The binder covered a surface of protein KGY43_08260, from Halobacteriaceae, made up of an exposed strand edge, a loop bearing a proline and an arginine, and the lysine-containing end of a helix.

Target sequence: MTLGSRVELTESHGSWAVSFARRVIESVVKTGNPPPKPEDVDGVFEIERGAFVTLRKNGRLRGCIGRPTPEQSAIKAIRAAAVEAATNDPRFPPVSESELSTVTVEVSILTPPKEVTPVDSEAITVGQDGLIVQRNDRSGLLLPQVPADQSWDAETFLTKTCKKAGLQGDCWQQPDTTVLQFRAQVFEETEPNGPIERVGLTEQQN

Starting 80-residue minibinder: MNKNYKVRVVKEEDGIVRVEIFNEESSYVADVKVEGDIVTVTIYYDEGGPSTGKFKIDLKSGDIIEQAVDKAVKFLEETQ

Predicted complex (target, then binder):
Amino acid sequence: MTLGSRVELTESHGSWAVSFARRVIESVVKTGNPPPKPEDVDGVFEIERGAFVTLRKNGRLRGCIGRPTPEQSAIKAIRAAAVEAATNDPRFPPVSESELSTVTVEVSILTPPKEVTPVDSEAITVGQDGLIVQRNDRSGLLLPQVPADQSWDAETFLTKTCKKAGLQGDCWQQPDTTVLQFRAQVFEETEPNGPIERVGLTEQQN
Amino acid sequence: MNKNYKVRVVKEEDGIVRVEIFNEESSYVADVKVEGDIVTVTIYYDEGGPSTGKFKIDLKSGDIIEQAVDKAVKFLEETQ
């Protein structure tokens, strides 16, 4: 029984998630406080999930924060990621109120990372899997689009994720290294406050 | 400290020091948190998510902030 390997979100779920992230961002930018927890949230958002919120302005990154581990419900993860992406991304100043009409919001909801056992290149699907490598209080993560955009094979993907963690490139072959895999479902506004659509991996490959 | 990298403080809040680590070619942002003799460094990259590491420092050797910054720079180099 592998029922927890995938939870499929509908377009309605995606629209709700992105709209919620935008409401959180607008509230924290305008008032300094996120809104109270919404009532009657679909049960899919009560499941523990990692999430990322990405803001773009004129097609370029404006903020992107999230946590890959499912330590809190999806709704709480989205809320925290939205606040952080808008106000506390170290690469950018906080989003201003005047910018709210020029940014688009994207939400990524991750499957629970699961340990790859045994670790080998055949267990990894480039273009679908994200990877996390952990060893000795070090951790690095690469999202599924990264190896696809670079045309890496699975062994290169493993090697690069090890290096992302600050480890030797072959660390994934060592028994004390943990390799985790995950997947993402992504929904985004097509324009600021506009229609919300699912982002497909085939489109990312183009 | 690496000879090719300079560091400037961007922000201090809630016990976390946000720094920019840069040279003529590249710029990176990291959060550095010192808790006792442990430094946690989180380096933010474009897409792909952050790199995180924990490092031990020597409280008796003097400049704690300089040690923490040195760990952040070294960790950055290791993730390259």

Every structure and binding effect described here was computed, not measured. In the starting model, the binder's sixth strand paired with target Asp137 and Ser139, neighbouring strands lay against target Pro90 and Arg91, and several binder residues converged on target Lys164. Each trial made one substitution in the current lead, meaning the best design up to that point.

## Trial 1: S51D

Binder Ser51, in the sixth strand, hydrogen-bonded to the backbone of target Lys164. In the S51D variant, predicted recognition of the target was far poorer than in the current lead. No reliable binding pose emerged. Aspartate normally cannot donate a hydrogen bond as serine does, and its charge was probably unwelcome so near the target backbone.

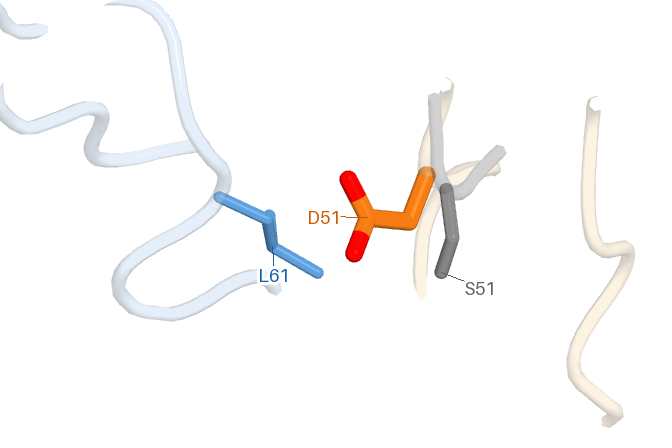
S51D near target Leu61, with the old binder laid onto the new pose, the old side chain gray, the new one orange and the target blue. These views use one predicted model apiece and draw its polar contacts as dashes; the text goes by what most predictions agree on, which may be fewer bonds.

## Trial 2: S51Q

S51Q replaced the same serine, the partner of target Lys164, with a neutral amide. Binding was predicted to be greatly weakened, and the binder's placement was again uncertain. Since glutamine is uncharged and can donate hydrogen bonds, the two trials together suggested a site with room only for a small side chain.

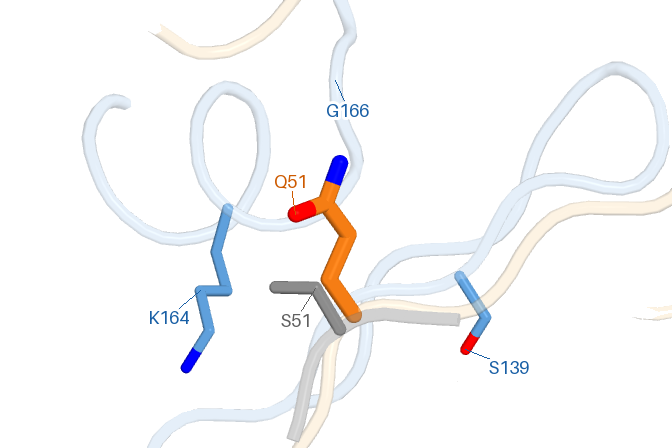
S51Q beside target Ser139, Lys164 and Gly166.

## Trial 3: G49E

Binder Gly49, early in the sixth strand, hydrogen-bonded through its backbone to target Lys164. Given G49E, the variant was expected to fall far short of the current lead in binding. It could not be placed with confidence. Glutamate might seem a natural partner for lysine, but glycine's small size or backbone freedom probably mattered more.

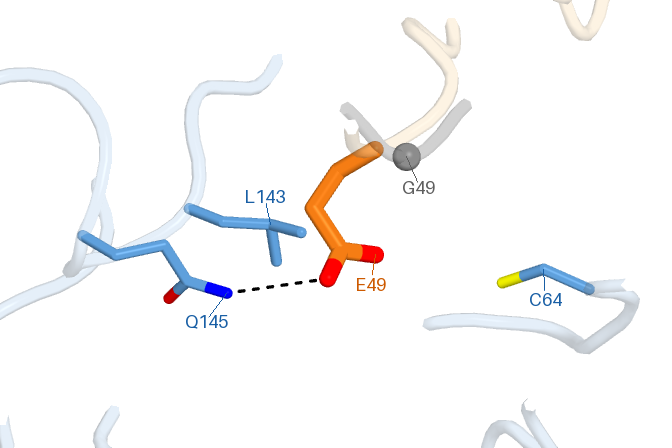
G49E with target Cys64, Leu143 and Gln145, the old binder overlaid on the new pose.

## Trial 4: T79W

Thr79, on the binder's helix, rested against target Lys164. The T79W variant underperformed the current lead in modelled binding. Its pose was unreliable, perhaps because the bulky indole could not fit against the end of the target helix.

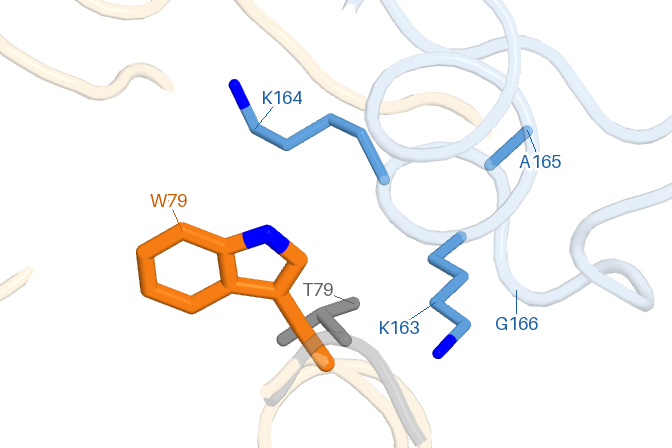
T79W beside target Lys163, Lys164, Ala165 and Gly166.

## Trial 5: Y44Q

Y44Q altered the binder's fifth strand, where Tyr44 lay against target Pro90. The predicted grip on the target tightened greatly, and the variant became the current lead. Gln44 only grazed target Gly66, so its contacts did not explain the gain. Removing the large ring may have let the surrounding surfaces settle together.

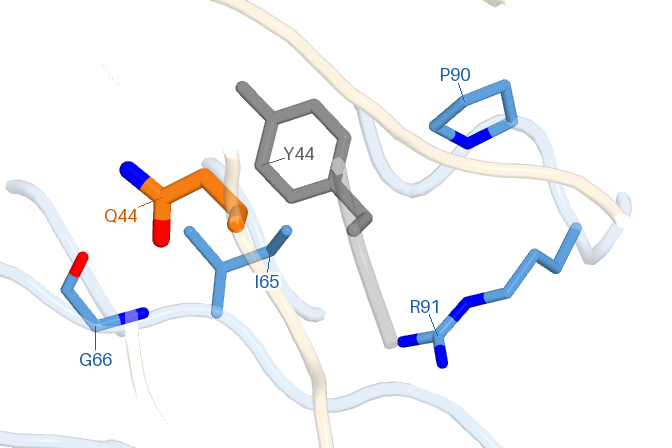
Y44Q among target Ile65, Gly66, Pro90 and Arg91.

## Trial 6: V9N

Val9, in a binder loop, had no lasting contact with the target. In the V9N variant, computed recognition improved, and the substitution was carried forward with Y44Q. Asn9 lay against target Pro90 and hydrogen-bonded to its backbone, which a valine side chain cannot do. Binder Glu20 also reached target Arg91. These gains apparently outweighed the loss of binder Tyr45's contact with target Lys164 and binder Asp46's salt bridge to Arg91.

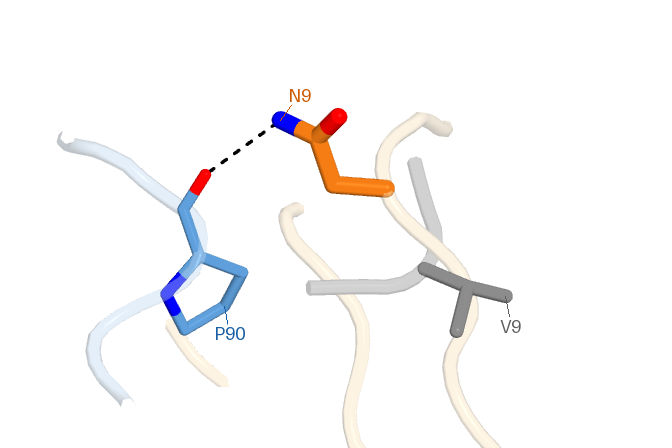
V9N at target Pro90, the old binder overlaid on the new pose.

## Trial 7: T52I

Binder Thr52, in the sixth strand, paired backbone to backbone with target Ser139. For T52I, the prediction was weaker binding than in the current lead. The backbone bond survived, so the contacts left the decline unexplained. Threonine's hydroxyl may suit this polar edge better than a hydrocarbon does.

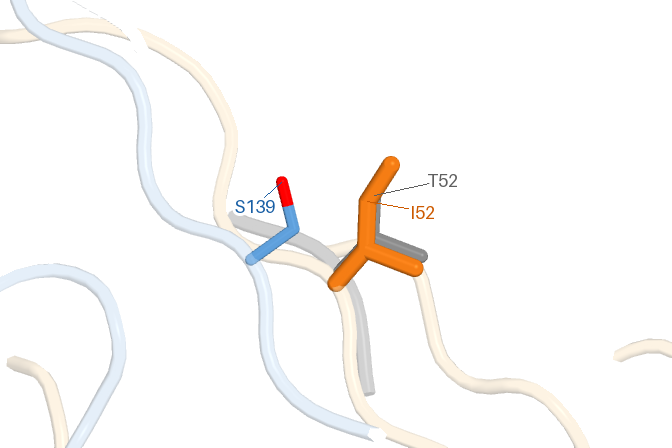
T52I opposite target Ser139.

## Trial 8: V19L

Val19, in the binder's third strand, only brushed target Pro90. Given V19L, the variant was expected to roughly equal the current lead in binding, and it was not kept. Leucine stayed just as peripheral, which probably made the extra carbon immaterial.

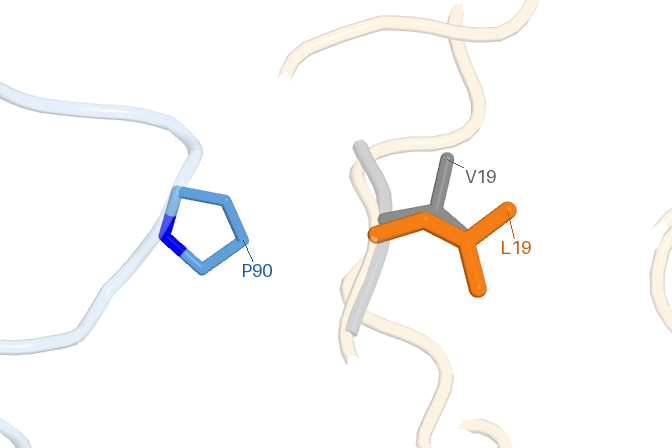
V19L near target Pro90.

## Trial 9: G49H

G49H put a ring on binder Gly49, whose backbone bonded to target Lys164. The variant's modelled binding underperformed the current lead by a wide margin. His49 kept that bond and touched target Leu142, Leu143 and Val146, while binder Tyr45 and Asp46 regained their contacts. However, binder Gly48 lost its backbone pairing with Leu143. Together with G49E, this suggested that a side chain here disturbed the backbone fit more than added contacts could repay.

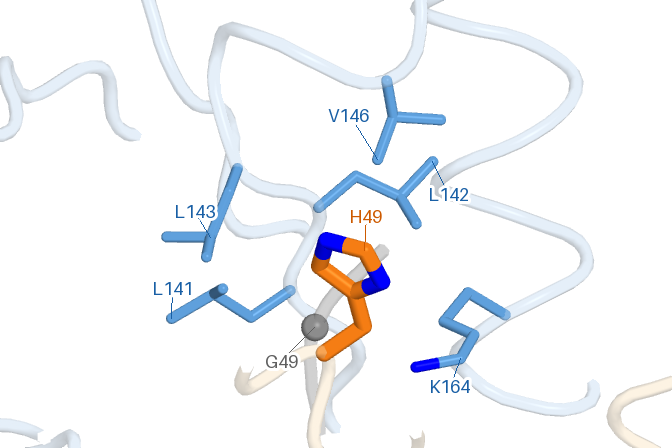
G49H among target Leu141, Leu142, Leu143, Val146 and Lys164.

## Trial 10: F55V

F55V shortened binder Phe55, a sixth-strand residue lying against target Arg138. The predicted grip stayed about as it was, and the current lead was retained. Val55 made no persistent target contact, implying that the ring had contributed little.

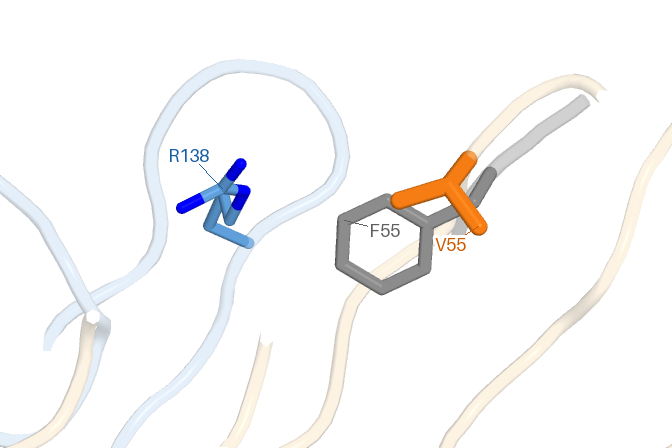
F55V near target Arg138.

## Trial 11: V29Y

Val29, in the binder's fourth strand, nestled against target Pro90 and Arg91. In the V29Y variant, predicted recognition was far poorer. Tyr29 touched only Pro90, binder Asn9 lost its hydrogen bond, and binder Glu20 lost contact with both target residues. The larger ring probably wedged the sheet away from the target loop.

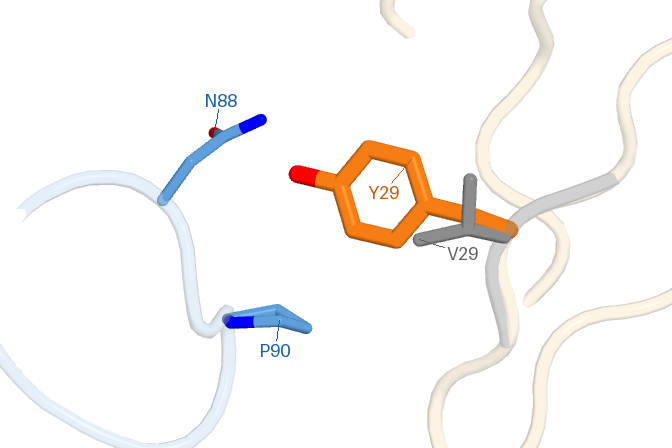
V29Y with target Asn88 and Pro90, the old binder overlaid on the new pose.

## Trial 12: N9I

Binder Asn9 touched target Pro90 and hydrogen-bonded to its backbone. For N9I, computed binding weakened relative to the current lead. Like the original valine, isoleucine found no stable contact. Binder Val10 met Pro90 and binder Tyr45 met target Lys164, but binder Glu20 left target Arg91. Both hydrophobic residues at position 9 thus pointed to the amide as the useful feature.

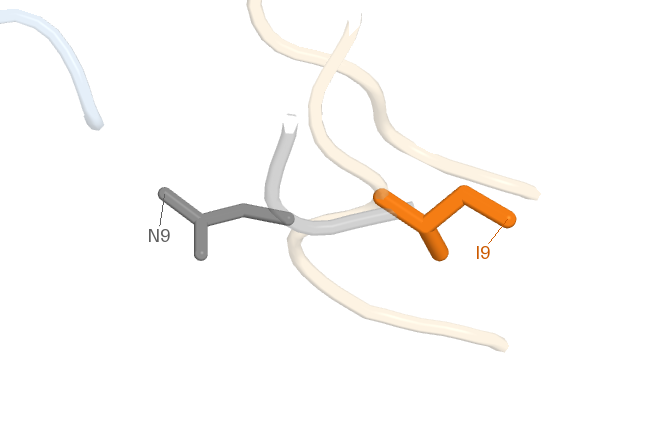
N9I with the old binder overlaid on the new pose and no target residue close enough to draw.

## Trial 13: E78A

Glu78, on the binder's helix, formed a salt bridge with target Arg138. Given E78A, the variant was expected to bind about as well as the current lead, which stayed in place. Ala78 merely skimmed target Lys163 and Gly166. The bridge was apparently dispensable, as ion pairs often are when water competes for both charges.

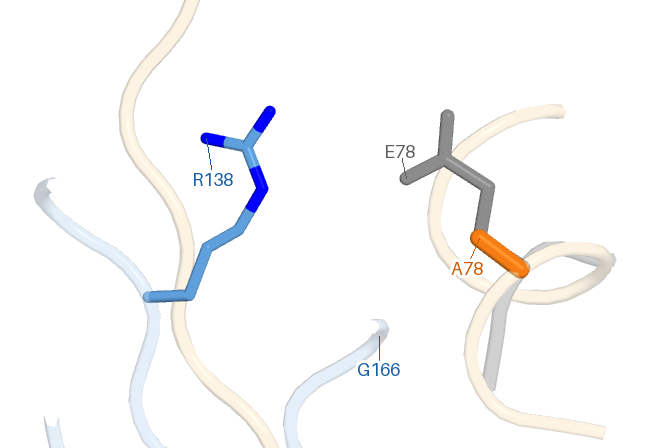
E78A beside target Arg138 and Gly166.

## Trial 14: K11L

Lys11, in the binder's second strand, made glancing contact with target Asn88. The K11L variant's predicted binding paralleled that of the current lead, and it was not adopted. Leu11 settled against Asn88 and target Pro90, but this extra packing seemed to add little.

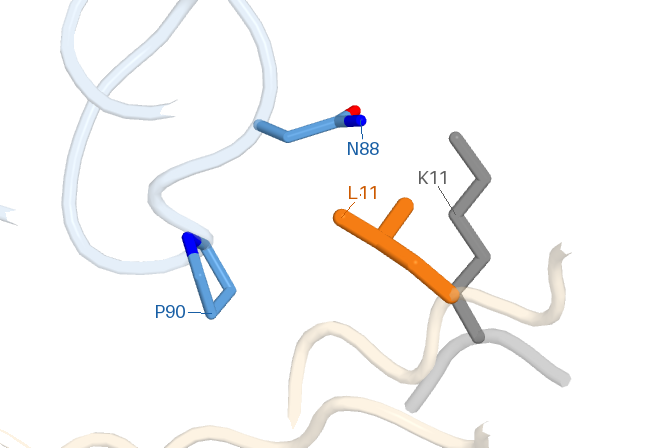
K11L beside target Asn88 and Pro90.

## Trial 15: E20D

E20D shortened binder Glu20, which reached from the third strand to target Pro90 and Arg91. The modelled grip loosened. Asp20 scarcely reached Pro90, and both the hydrogen bond from binder Asn9 and the packing of binder Arg18 on that proline disappeared, although binder Tyr45 regained target Lys164. A charge held closer to the sheet may have unsettled its neighbours.

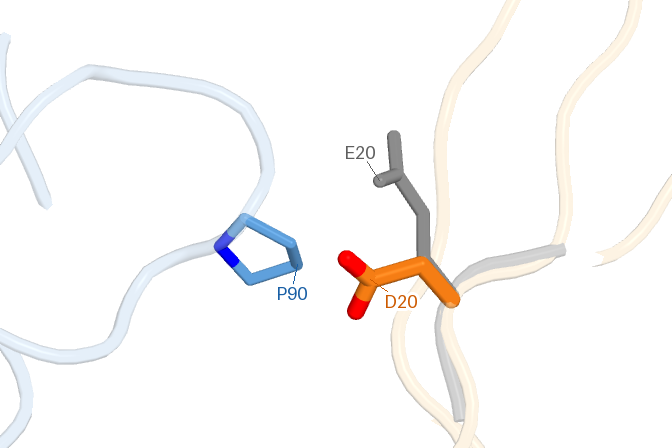
E20D near target Pro90, the old binder overlaid on the new pose.

## Trial 16: G53Y

Binder Gly53, in the sixth strand, lightly touched target Asp137 and Arg138. In the G53Y variant, computed recognition was far poorer. Tyr53 leaned on Arg138, but binder Phe55 lost that arginine and binder Thr79 lost target Lys164. Because the Phe55 contact had been dispensable, broader crowding between the binder and target was the likelier cause.

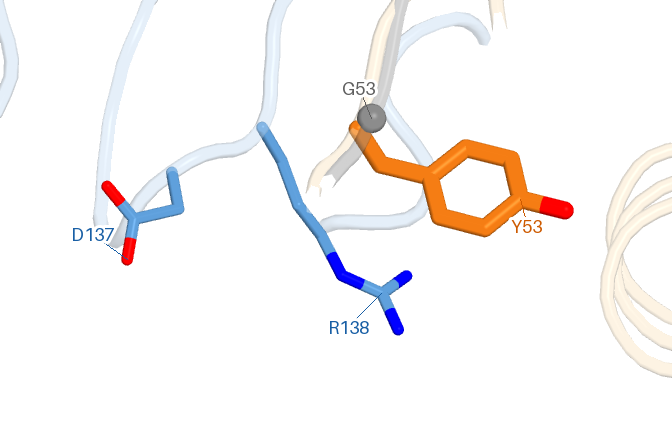
G53Y beside target Asp137 and Arg138.

## Trial 17: E20A

E20A removed the carboxylate of binder Glu20, the neighbour of target Pro90 and Arg91. Predicted binding was essentially unchanged, and glutamate was retained. Ala20 still rested on Pro90. The setback with aspartate therefore probably reflected a poorly placed carboxylate more than a lack of reach.

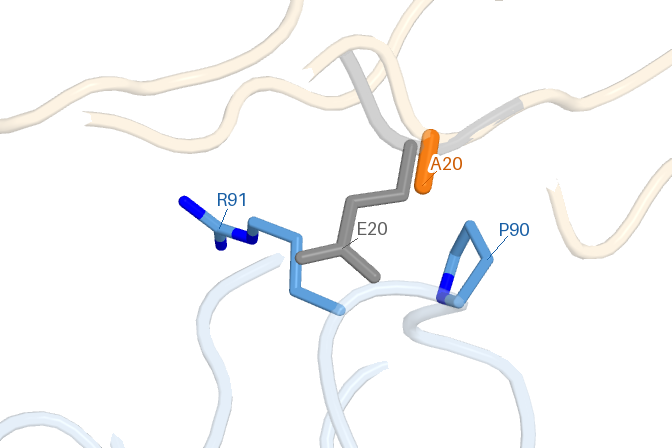
E20A beside target Pro90 and Arg91.

## Trial 18: P50I

Binder Pro50, in the sixth strand, sat against target Phe52, Pro68 and Leu141 and paired with the Leu141 backbone. The P50I variant outperformed the current lead in predicted binding and replaced it. Ile50 kept the backbone bond and the contacts with Phe52 and Pro68. Binder Gly49 lost its bond to target Lys164, but binder Tyr45 packed against that lysine, and binder Glu47 and Asp46 formed salt bridges with target Lys164 and Arg91, respectively. Isoleucine favors strand geometry and may have helped reposition the preceding loop.

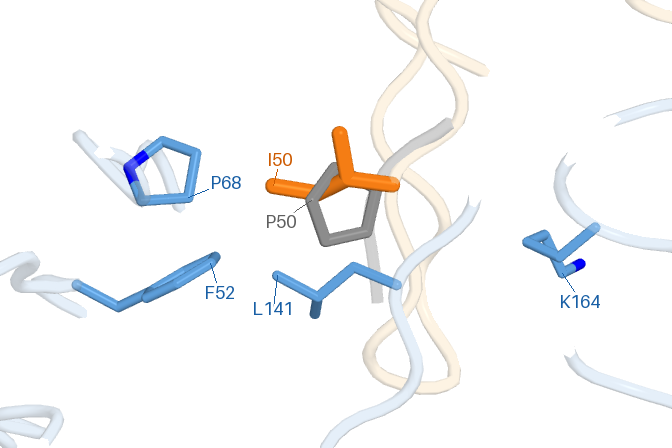
P50I among target Phe52, Pro68, Leu141 and Lys164.

## What the predictions favored

The best design combined V9N, Y44Q and P50I. It had a confidently modelled interface and ranked far above the start in predicted binding.

Its sequence: MNKNYKVRNVKEEDGIVRVEIFNEESSYVADVKVEGDIVTVTIQYDEGGISTGKFKIDLKSGDIIEQAVDKAVKFLEETQ

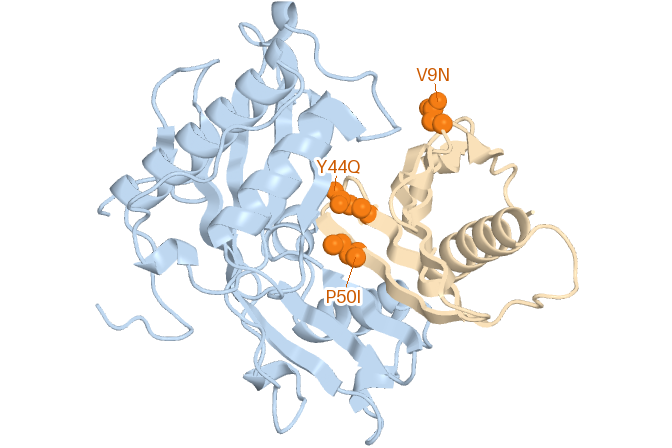
The whole final complex, with the target pale blue, the binder pale orange and the side chains that differ from the start as orange spheres.

Along the target's strand edge, the predictions favored close backbone pairing through binder positions 48, 50, 52 and 54. This went with glycine at 49 and 53, serine at 51, threonine over isoleucine at 52, and isoleucine over proline at 50, against target Phe52 and Pro68. Around target Pro90, they favored a compact binder Val29 and a hydrogen-bonding Asn9. At binder position 44 they strongly preferred glutamine to tyrosine, and in the final model it bonded to the backbones of target Cys64 and Gly66.

Binder positions 11, 19, 55 and 78 tolerated the substitutions tried, and position 20 accepted alanine but suffered with aspartate. The main thing to avoid was added bulk at binder positions 29, 49, 51, 53 and 79, where every larger residue tried lowered predicted binding, even when it made new contacts.